# Mutation study of a nanobody against SoxY

The target was the sulfur oxidation protein SoxY from Pseudomonadota.

Target sequence: MAATQPALPELIARLTDGAVPVRGRITLEIPALVENGNSVDTRIVVECPMTEADHVRWIHLIAEKNPFPDMARFHLGPRSGRAEVATTLRLATSQKVTAVAALSTGSYLMSDADVVVTLSACIDGG

Starting nanobody, numbered sequentially along the chain: QVQLVESGGGLVQAEGSLRLSCLVSGDDFEFYPLGWYRQAPGKQREFVARIIDDRHTKYADSVRGRFTISKDNSKKTLYLQMGSLQPEDTAVYYCRLSTLDIYWGQGTQVTVSS

A model of the two together, with the target as the first chain:
């Protein structure tokens, strides 16, 4: 039997111990359309005071159609300043990109965006 | 690769106590859910307890009030303090770390004699 990657809901459940993330308080900034899937600028901002009692513990970026869906992980704490991270992603194909954040209060947040990656140059130029 | 190594199992008499430990390698220990599961002969593996941090713990009803889960981030060690042990607590106990991947230890045998 060929190994298959878990679907996105299972991947999220593993990170959250089965808790369902809520929308809001997290913004995923990523282009909706790119020609180069090897370098996709991505920014995540979480509305959070970043105090000892209430801070972001981690942020994961997930692209379930990639060979390795856990595209980026960031470990944060109250001394991180702003709850904001930026990175560049490699997207294997057009797909949904999902951001999940864990709060020190035990809650989870999520946001997603569809990204279209064009392939015309690869098909023609081989 | 993440490795989880349980220790502290053994033979104990009913109403006795035992403390299990699980040493976890890598940098994920502090940030993700850690738990204990158990499997008695002929039964499915069942949830015992889970900790995210000192303020976010969860227990199966069958162990609530008798077992305490805790962890020490500096030692990367998860603990299960088991008290008022009964023969039905006899099982292999497994440590679990859940990130995008699920990691299990090899298990430690706990046997409670009447």
């Amino acid at each position: 039997m060929a190994a298959t990657q878990p679907a996105l809901p299972e991947l999220i459940a593993r990170l959250t111990d089965g808790a369902v993330p809520v929308r809001g308080r997290i913004t995923l900034e990523i282009p909706a359309l790119v020609e180069n899937g090897n370098s996709v600028d991505t920014r995540i901002v979480v509305e959070c005071p970043m105090t000892e009692a209430d801070h972001v513990r981690w942020i994961h970026l997930i692209a379930e159609k990639n060979p390795f869906p856990d595209m980026a992980r960031f470990h944060l704490g109250p001394r991180s300043g702003r709850a904001e991270v930026a990175t560049t992603l490699r997207l294997a194909t057009s797909q949904k990109v999902t951001a999940v954040a864990a709060l020190s209060t035990g809650s989870y947040l999520m946001s997603d965006a569809d990204v279209v990656v064009t392939l015309s140059a690869c098909i023609d130029g081989g | 690769q993440v490795q989880l190594v349980e220790s502290g199992g053994g033979l104990v008499q009913a109403e006795g106590s035992l403390r299990l430990s699980c040493l976890v390698s890598g940098d994920d220990f502090e940030f993700y859910p850690l738990g204990w599961y158990r499997q008695a002969p002929g039964k499915q593996r069942e949830f015992v307890a889970r900790i995210i941090d000192d303020r976010h713990t969860k227990y199966a009803d069958s162990v609530r009030g008798r077992f305490t889960i805790s962890k020490d981030n500096s030692k990367k060690t998860l603990y299960l303090q088991m008290g008022s042990l009964q023969p039905e607590d006899t099982a292999v106990y497994y440590c679990r770390l859940s990130t995008l991947d699920i990691y299990w230890g090899q298990g430690t045998q706990v046997t409670v004699s009447s």

All structures and binding effects here are model predictions, and experiments might show something different.

## Candidate 1: F31I

The CDR1 mutation F31I was expected to reduce affinity sharply. In the parent, F31 lay against target H75 and made a backbone hydrogen bond to target W58. Isoleucine touched both residues but lost that bond, and the backbone bond from neighbouring binder E30 to target R57 also disappeared. The β-branched side chain may have shifted the loop out of its hydrogen-bonding position. The starting design remained the parent.

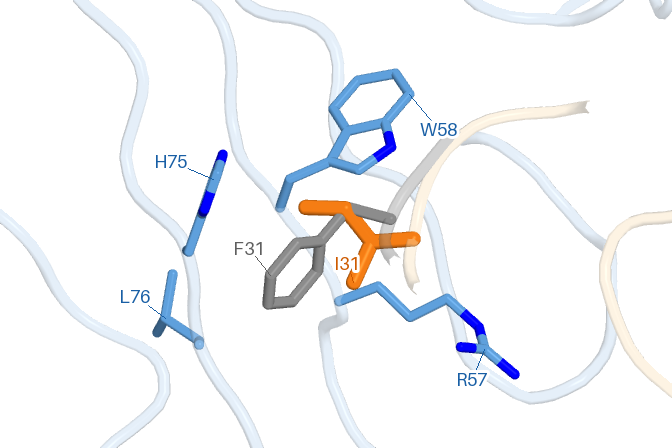
Close-up of F31I, with the old side chain in gray, the new one in orange and target residues R57, W58, H75 and L76 in blue. The close-ups each come from a single predicted structure, whose polar contacts are dashed; the text follows the consensus of the predictions, so the two can differ.

## Candidate 2: R50K

With R50K in CDR2, the modelled interface deteriorated greatly. Arginine had rested against target D17 and formed a salt bridge with it, and lysine did the same. The only loss was the contact between binder H56 and target G106, so the contacts did not explain the size of the effect. R50 was kept.

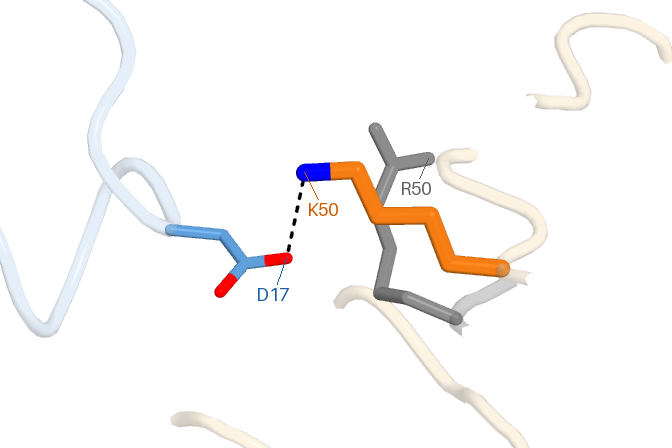
Close-up of R50K with target D17.

## Candidate 3: S98D

S98D, in CDR3, made the modelled interface much worse. The serine had hydrogen-bonded to the backbone of target R14, whereas aspartate only grazed that residue. A carboxylate cannot donate a hydrogen bond as a hydroxyl can, which may explain the loss. Binder I52 and K58 gained contacts with target D17, while binder H56 lost its contact with target G106. The mutation was dropped.

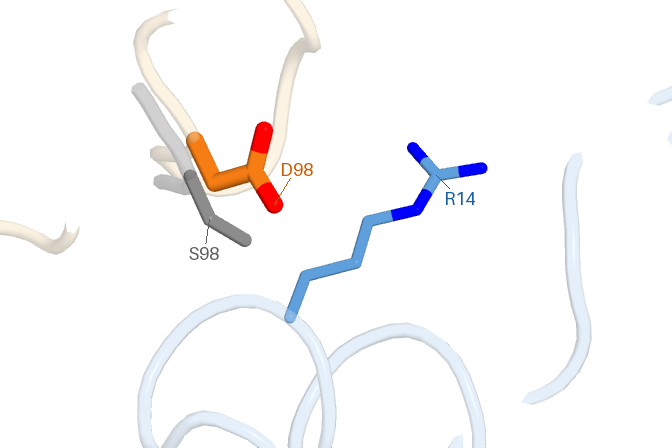
Close-up of S98D with target R14.

## Candidate 4: Y32E

Y32E in CDR1 was expected to reduce affinity severely. The parent's tyrosine nestled among target L15, W58, H60 and H75 and hydrogen-bonded to both histidines. With glutamate, the binder could not be placed reliably on the target. Removing the ring and bringing a charge into this partly hydrophobic site probably both contributed. The parent was unchanged.

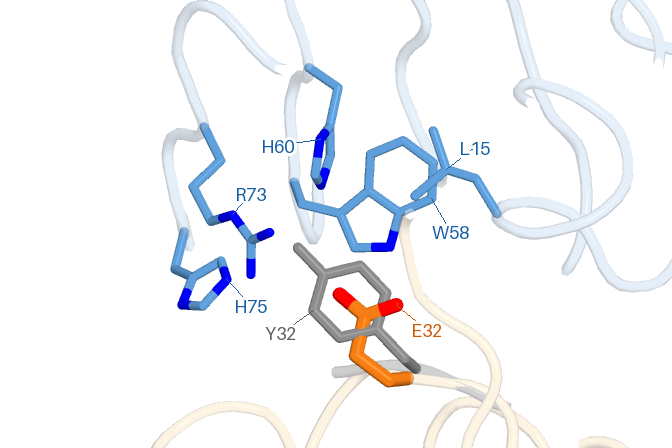
Y32E laid onto the parent's pose, with target L15, W58, H60, R73 and H75.

## Candidate 5: Y32W

The modelled interface deteriorated sharply with Y32W at the same position. No dependable binding arrangement emerged, so an aromatic ring alone was evidently insufficient. Tryptophan is bulkier than tyrosine and lacks its hydroxyl, and it may have been unable to reproduce the fit against target H60 and H75. Y32 stayed.

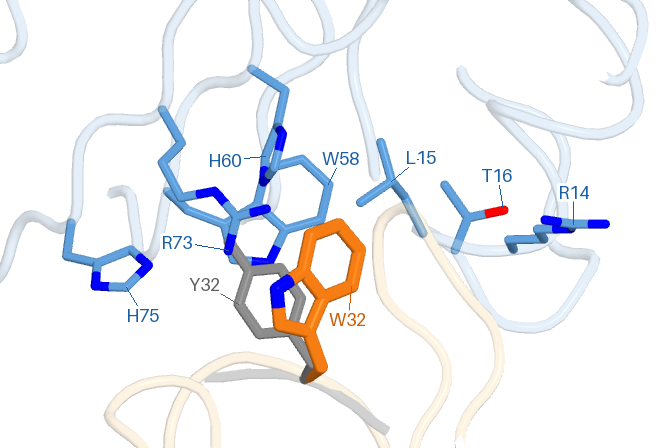
Y32W laid onto the parent's pose, with target residues including L15, W58, H60 and H75.

## Candidate 6: I102A

For I102A in CDR3, a large reduction in affinity was expected. Isoleucine had leaned against target R14, whose long side chain offers nonpolar surface as well as charge. With alanine, the binder's placement became uncertain. A methyl group was plausibly too small to maintain that packing, and the candidate was set aside.

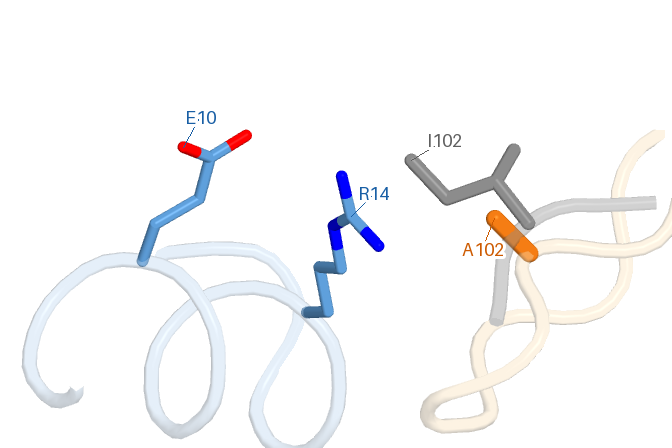
Close-up of I102A with target E10 and R14.

## Candidate 7: T99Y

T99Y, also in CDR3, caused a severe deterioration of the modelled interface. Threonine had only brushed target R14 and L15, yet the tyrosine variant had no reliable bound position. The large ring may have disturbed the loop between binder S98 and L100, both of which hydrogen-bonded to target R14 in the parent. It was not carried forward.

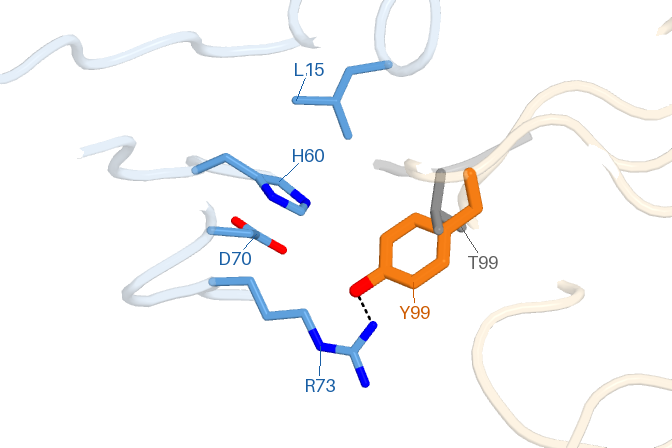
Close-up of T99Y with target L15, H60, D70 and R73.

## Candidate 8: E30D

The CDR1 mutation E30D was expected to reduce affinity. Glutamate had made a backbone hydrogen bond to target R57, while aspartate kept only a marginal contact there. Because the charge was unchanged, the likelier cause was a change in local loop geometry with the shorter side chain. E30 was retained.

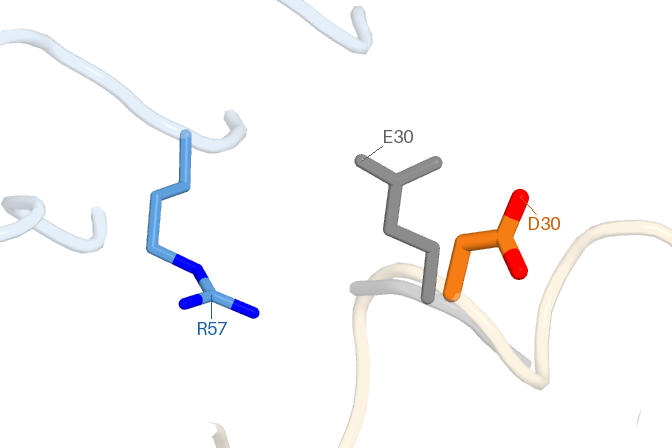
Close-up of E30D with target R57.

## Candidate 9: T99S

With T99S in CDR3, the modelled interface deteriorated greatly. Serine, like threonine, made only glancing contact with target R14 and L15. Elsewhere, the backbone hydrogen bond to target R57 passed from binder E30 to F31, and binder R96 gained a salt bridge with target D17. These shifts did not readily explain the result. Since both a larger and a smaller residue fared badly, threonine may have been supporting the shape of CDR3, and it was kept.

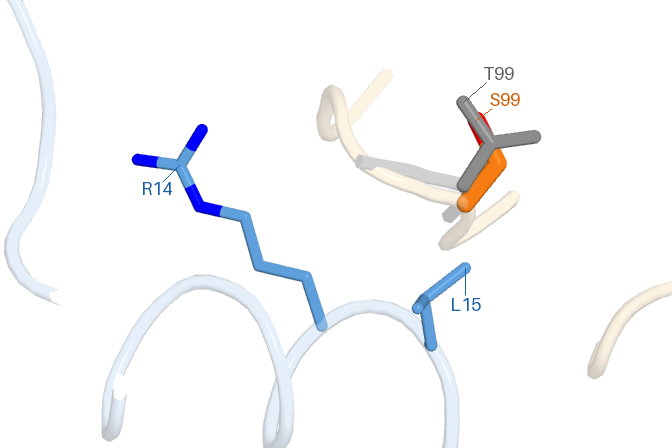
Close-up of T99S with target R14 and L15.

## Candidate 10: D53Y

D53Y in CDR2 was expected to reduce affinity strongly. Aspartate had sat just within reach of target R57 and S104, and with tyrosine the complex could not be modelled with confidence. Added bulk or the removal of a negative charge near target R57 could have been responsible. The parent stayed as it was.

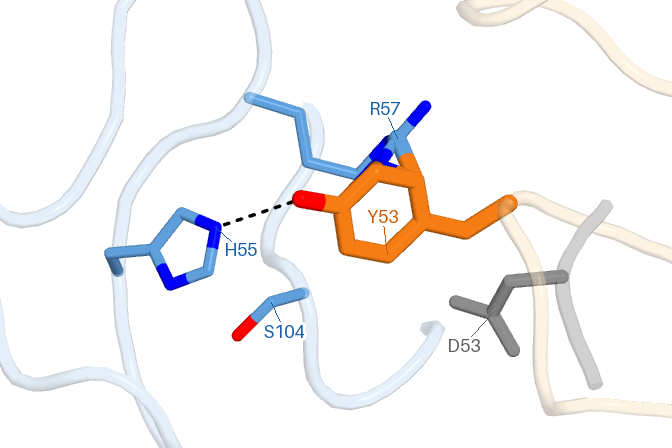
Close-up of D53Y with target H55, R57 and S104.

## Candidate 11: D27W

The modelled interface deteriorated with D27W in CDR1. Aspartate had made only faint contact with target H75, and tryptophan found no consistent partner on the target. The large hydrophobic side chain thus added no packing, although the contacts gave no clear reason for the decline. The mutation was discarded.

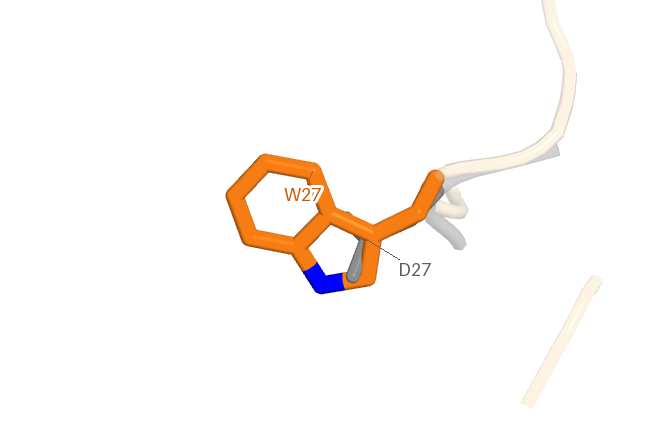
Close-up of D27W, with no target residue near enough to be drawn.

## Candidate 12: F31P

F31P in CDR1 was expected to reduce affinity, though less drastically than F31I. Proline rested against target W58 but gave up the backbone hydrogen bond to it and the contact with target H75. Binder E30 again lost its bond to target R57. Proline has no amide hydrogen and restricts the backbone, which probably suited this hydrogen-bonded stretch poorly. The starting design was still the parent.

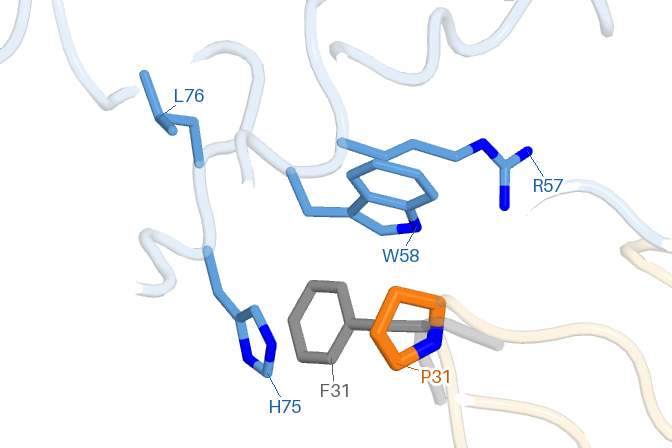
Close-up of F31P with target R57, W58, H75 and L76.

## Candidate 13: F31W

With F31W in CDR1, the modelled interface improved. Tryptophan preserved phenylalanine's backbone hydrogen bond to target W58 and its packing against target H75. It added a hydrogen bond to H75, along with packing and a backbone hydrogen bond to target R57. Binder K71 also no longer sat near the like charge of target R57, but that had been true of F31I and F31P too, so this relief was unlikely to be the main cause.

The comparison suggested that position 31 favored a broad aromatic side chain that left the backbone bonding intact, with the indole also offering a hydrogen-bond donor. This candidate became the parent.

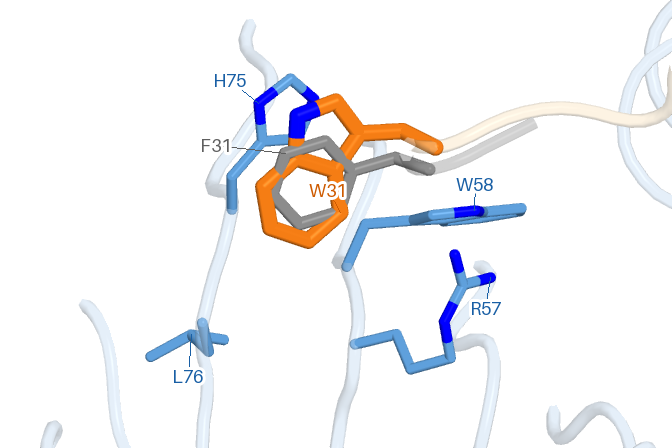
Close-up of F31W with target R57, W58, H75 and L76.

## Candidate 14: P33R

P33R, in CDR1 of the new parent, was expected to reduce affinity greatly. Proline had lain against target L15 and D17. Arginine formed a salt bridge with D17 and hydrogen bonds to the backbone of target R14 and L15, and binder D53 gained a salt bridge with target R57.

However, binder W31 lost its hydrogen bond to target H75, binder Y32 traded packing against target L15 for H75, and binder R50 lost its packing against target D17. Binder K71 also returned close to target R57. The new polar contacts apparently came at the expense of the existing fit, and P33 was kept.

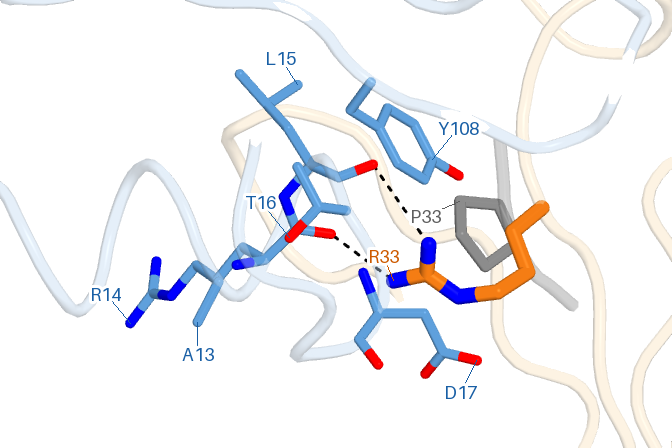
Close-up of P33R with target residues including R14, L15, D17 and Y108.

## Candidate 15: R50Y

The modelled interface deteriorated sharply with R50Y in CDR2. Tyrosine scarcely reached target D17 and could not replace arginine's salt bridge. Binder W31 also lost its backbone bond to target R57, and binder P33 its contact with target L15. Together with R50K, this suggested that the site depended on arginine's reach or guanidinium shape as well as its charge. The F31W parent was retained.

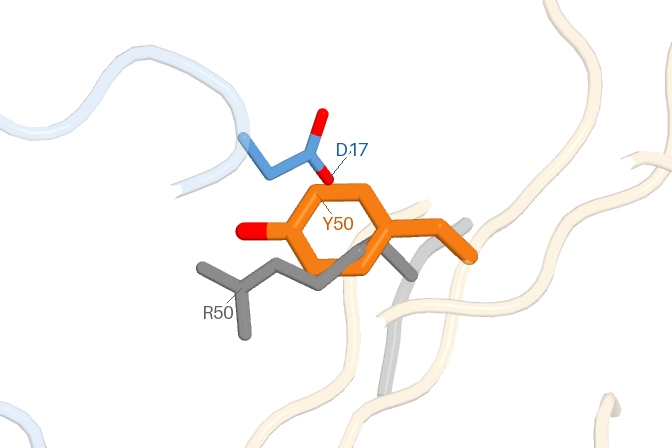
Close-up of R50Y with target D17.

## Candidate 16: Y32F

For Y32F in CDR1, a steep reduction in affinity was expected. In this parent, tyrosine contacted target L15, W58 and H60 and hydrogen-bonded to target H60 and H75. Removing only its hydroxyl left the binder without a trustworthy placement. Along with Y32E and Y32W, this pointed to a need for both the ring and a precisely positioned hydroxyl. The mutation was not adopted.

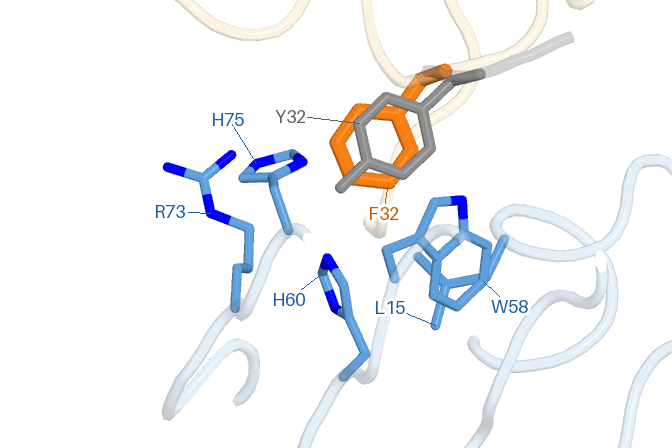
Close-up of Y32F with target L15, W58, H60, R73 and H75.

## Candidate 17: I102F

I102F in CDR3 led to a large deterioration of the modelled interface. Phenylalanine still lay against target R14, and binder R96 and S98 gained contacts with target D17. In the binder's CDR1, however, Y32 and P33 lost their packing against target L15, and W31 lost its backbone bond to target R57. The ring may have nudged the whole binder, which together with I102A suggested a preference for intermediate size. I102 stayed.

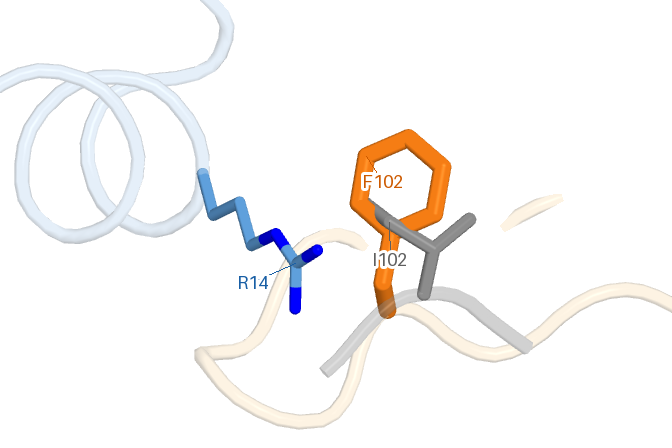
Close-up of I102F with target R14.

## Candidate 18: H56W

H56W in CDR2 was expected to enhance affinity. Histidine had rested on target T105 and G106 and hydrogen-bonded to the T105 backbone. Tryptophan kept the packing without the hydrogen bond, while binder D53 settled against target R57 and formed a salt bridge. The broader ring and this nearby charge pair probably outweighed the lost bond. The mutation was carried forward alongside F31W.

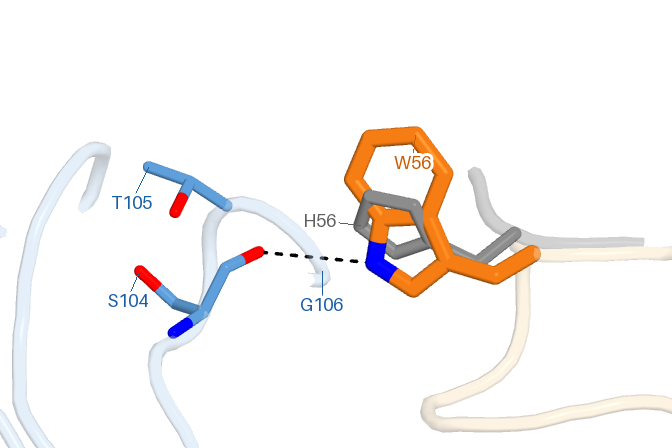
Close-up of H56W with target S104, T105 and G106.

## Resulting design: F31W and H56W

The best design combined F31W and H56W. Its modelled interface was greatly improved over the start and was predicted with confidence.

Final sequence: QVQLVESGGGLVQAEGSLRLSCLVSGDDFEWYPLGWYRQAPGKQREFVARIIDDRWTKYADSVRGRFTISKDNSKKTLYLQMGSLQPEDTAVYYCRLSTLDIYWGQGTQVTVSS

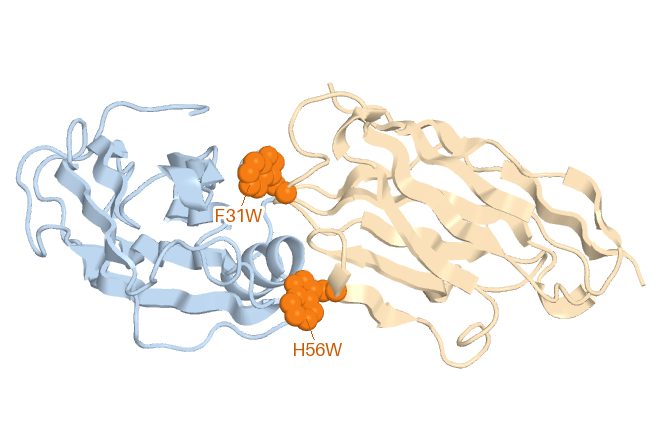
The whole final complex, with the target in pale blue, the binder in pale orange and the side chains from F31W and H56W as orange spheres.

## What the predictions favored against SoxY

In the binder's CDR1, the predictions favored aromatic residues that could also hydrogen-bond. Tryptophan at 31 engaged target R57, W58 and H75, while tyrosine at 32 sat against target L15, W58 and H60 and bonded to H60 and H75. Around them, binder D28 paired with target R73, E30 held a backbone bond to target R57, and P33 fitted against target L15 and D17.

In CDR2, they favored complementary charges, with arginine at 50 for target D17 and aspartate at 53 for target R57, plus a broad ring at 56 over target T105 and G106. In CDR3, the preferred arrangement gathered around target R14 and L15: a small hydrogen-bond donor at 98, threonine at 99, and medium-sized aliphatic residues at 100 and 102. Binder D28 and L100 were never varied, so their roles were inferred from contacts alone.

The predictions disfavored replacing binder Y32 or R50, breaking the backbone hydrogen bonds of CDR1, resizing positions 99 and 102, and placing large aromatics at 27 or 53. Even conservative swaps lowered expected affinity, and new salt bridges did not help when established contacts around binder positions 30 to 33 were disturbed.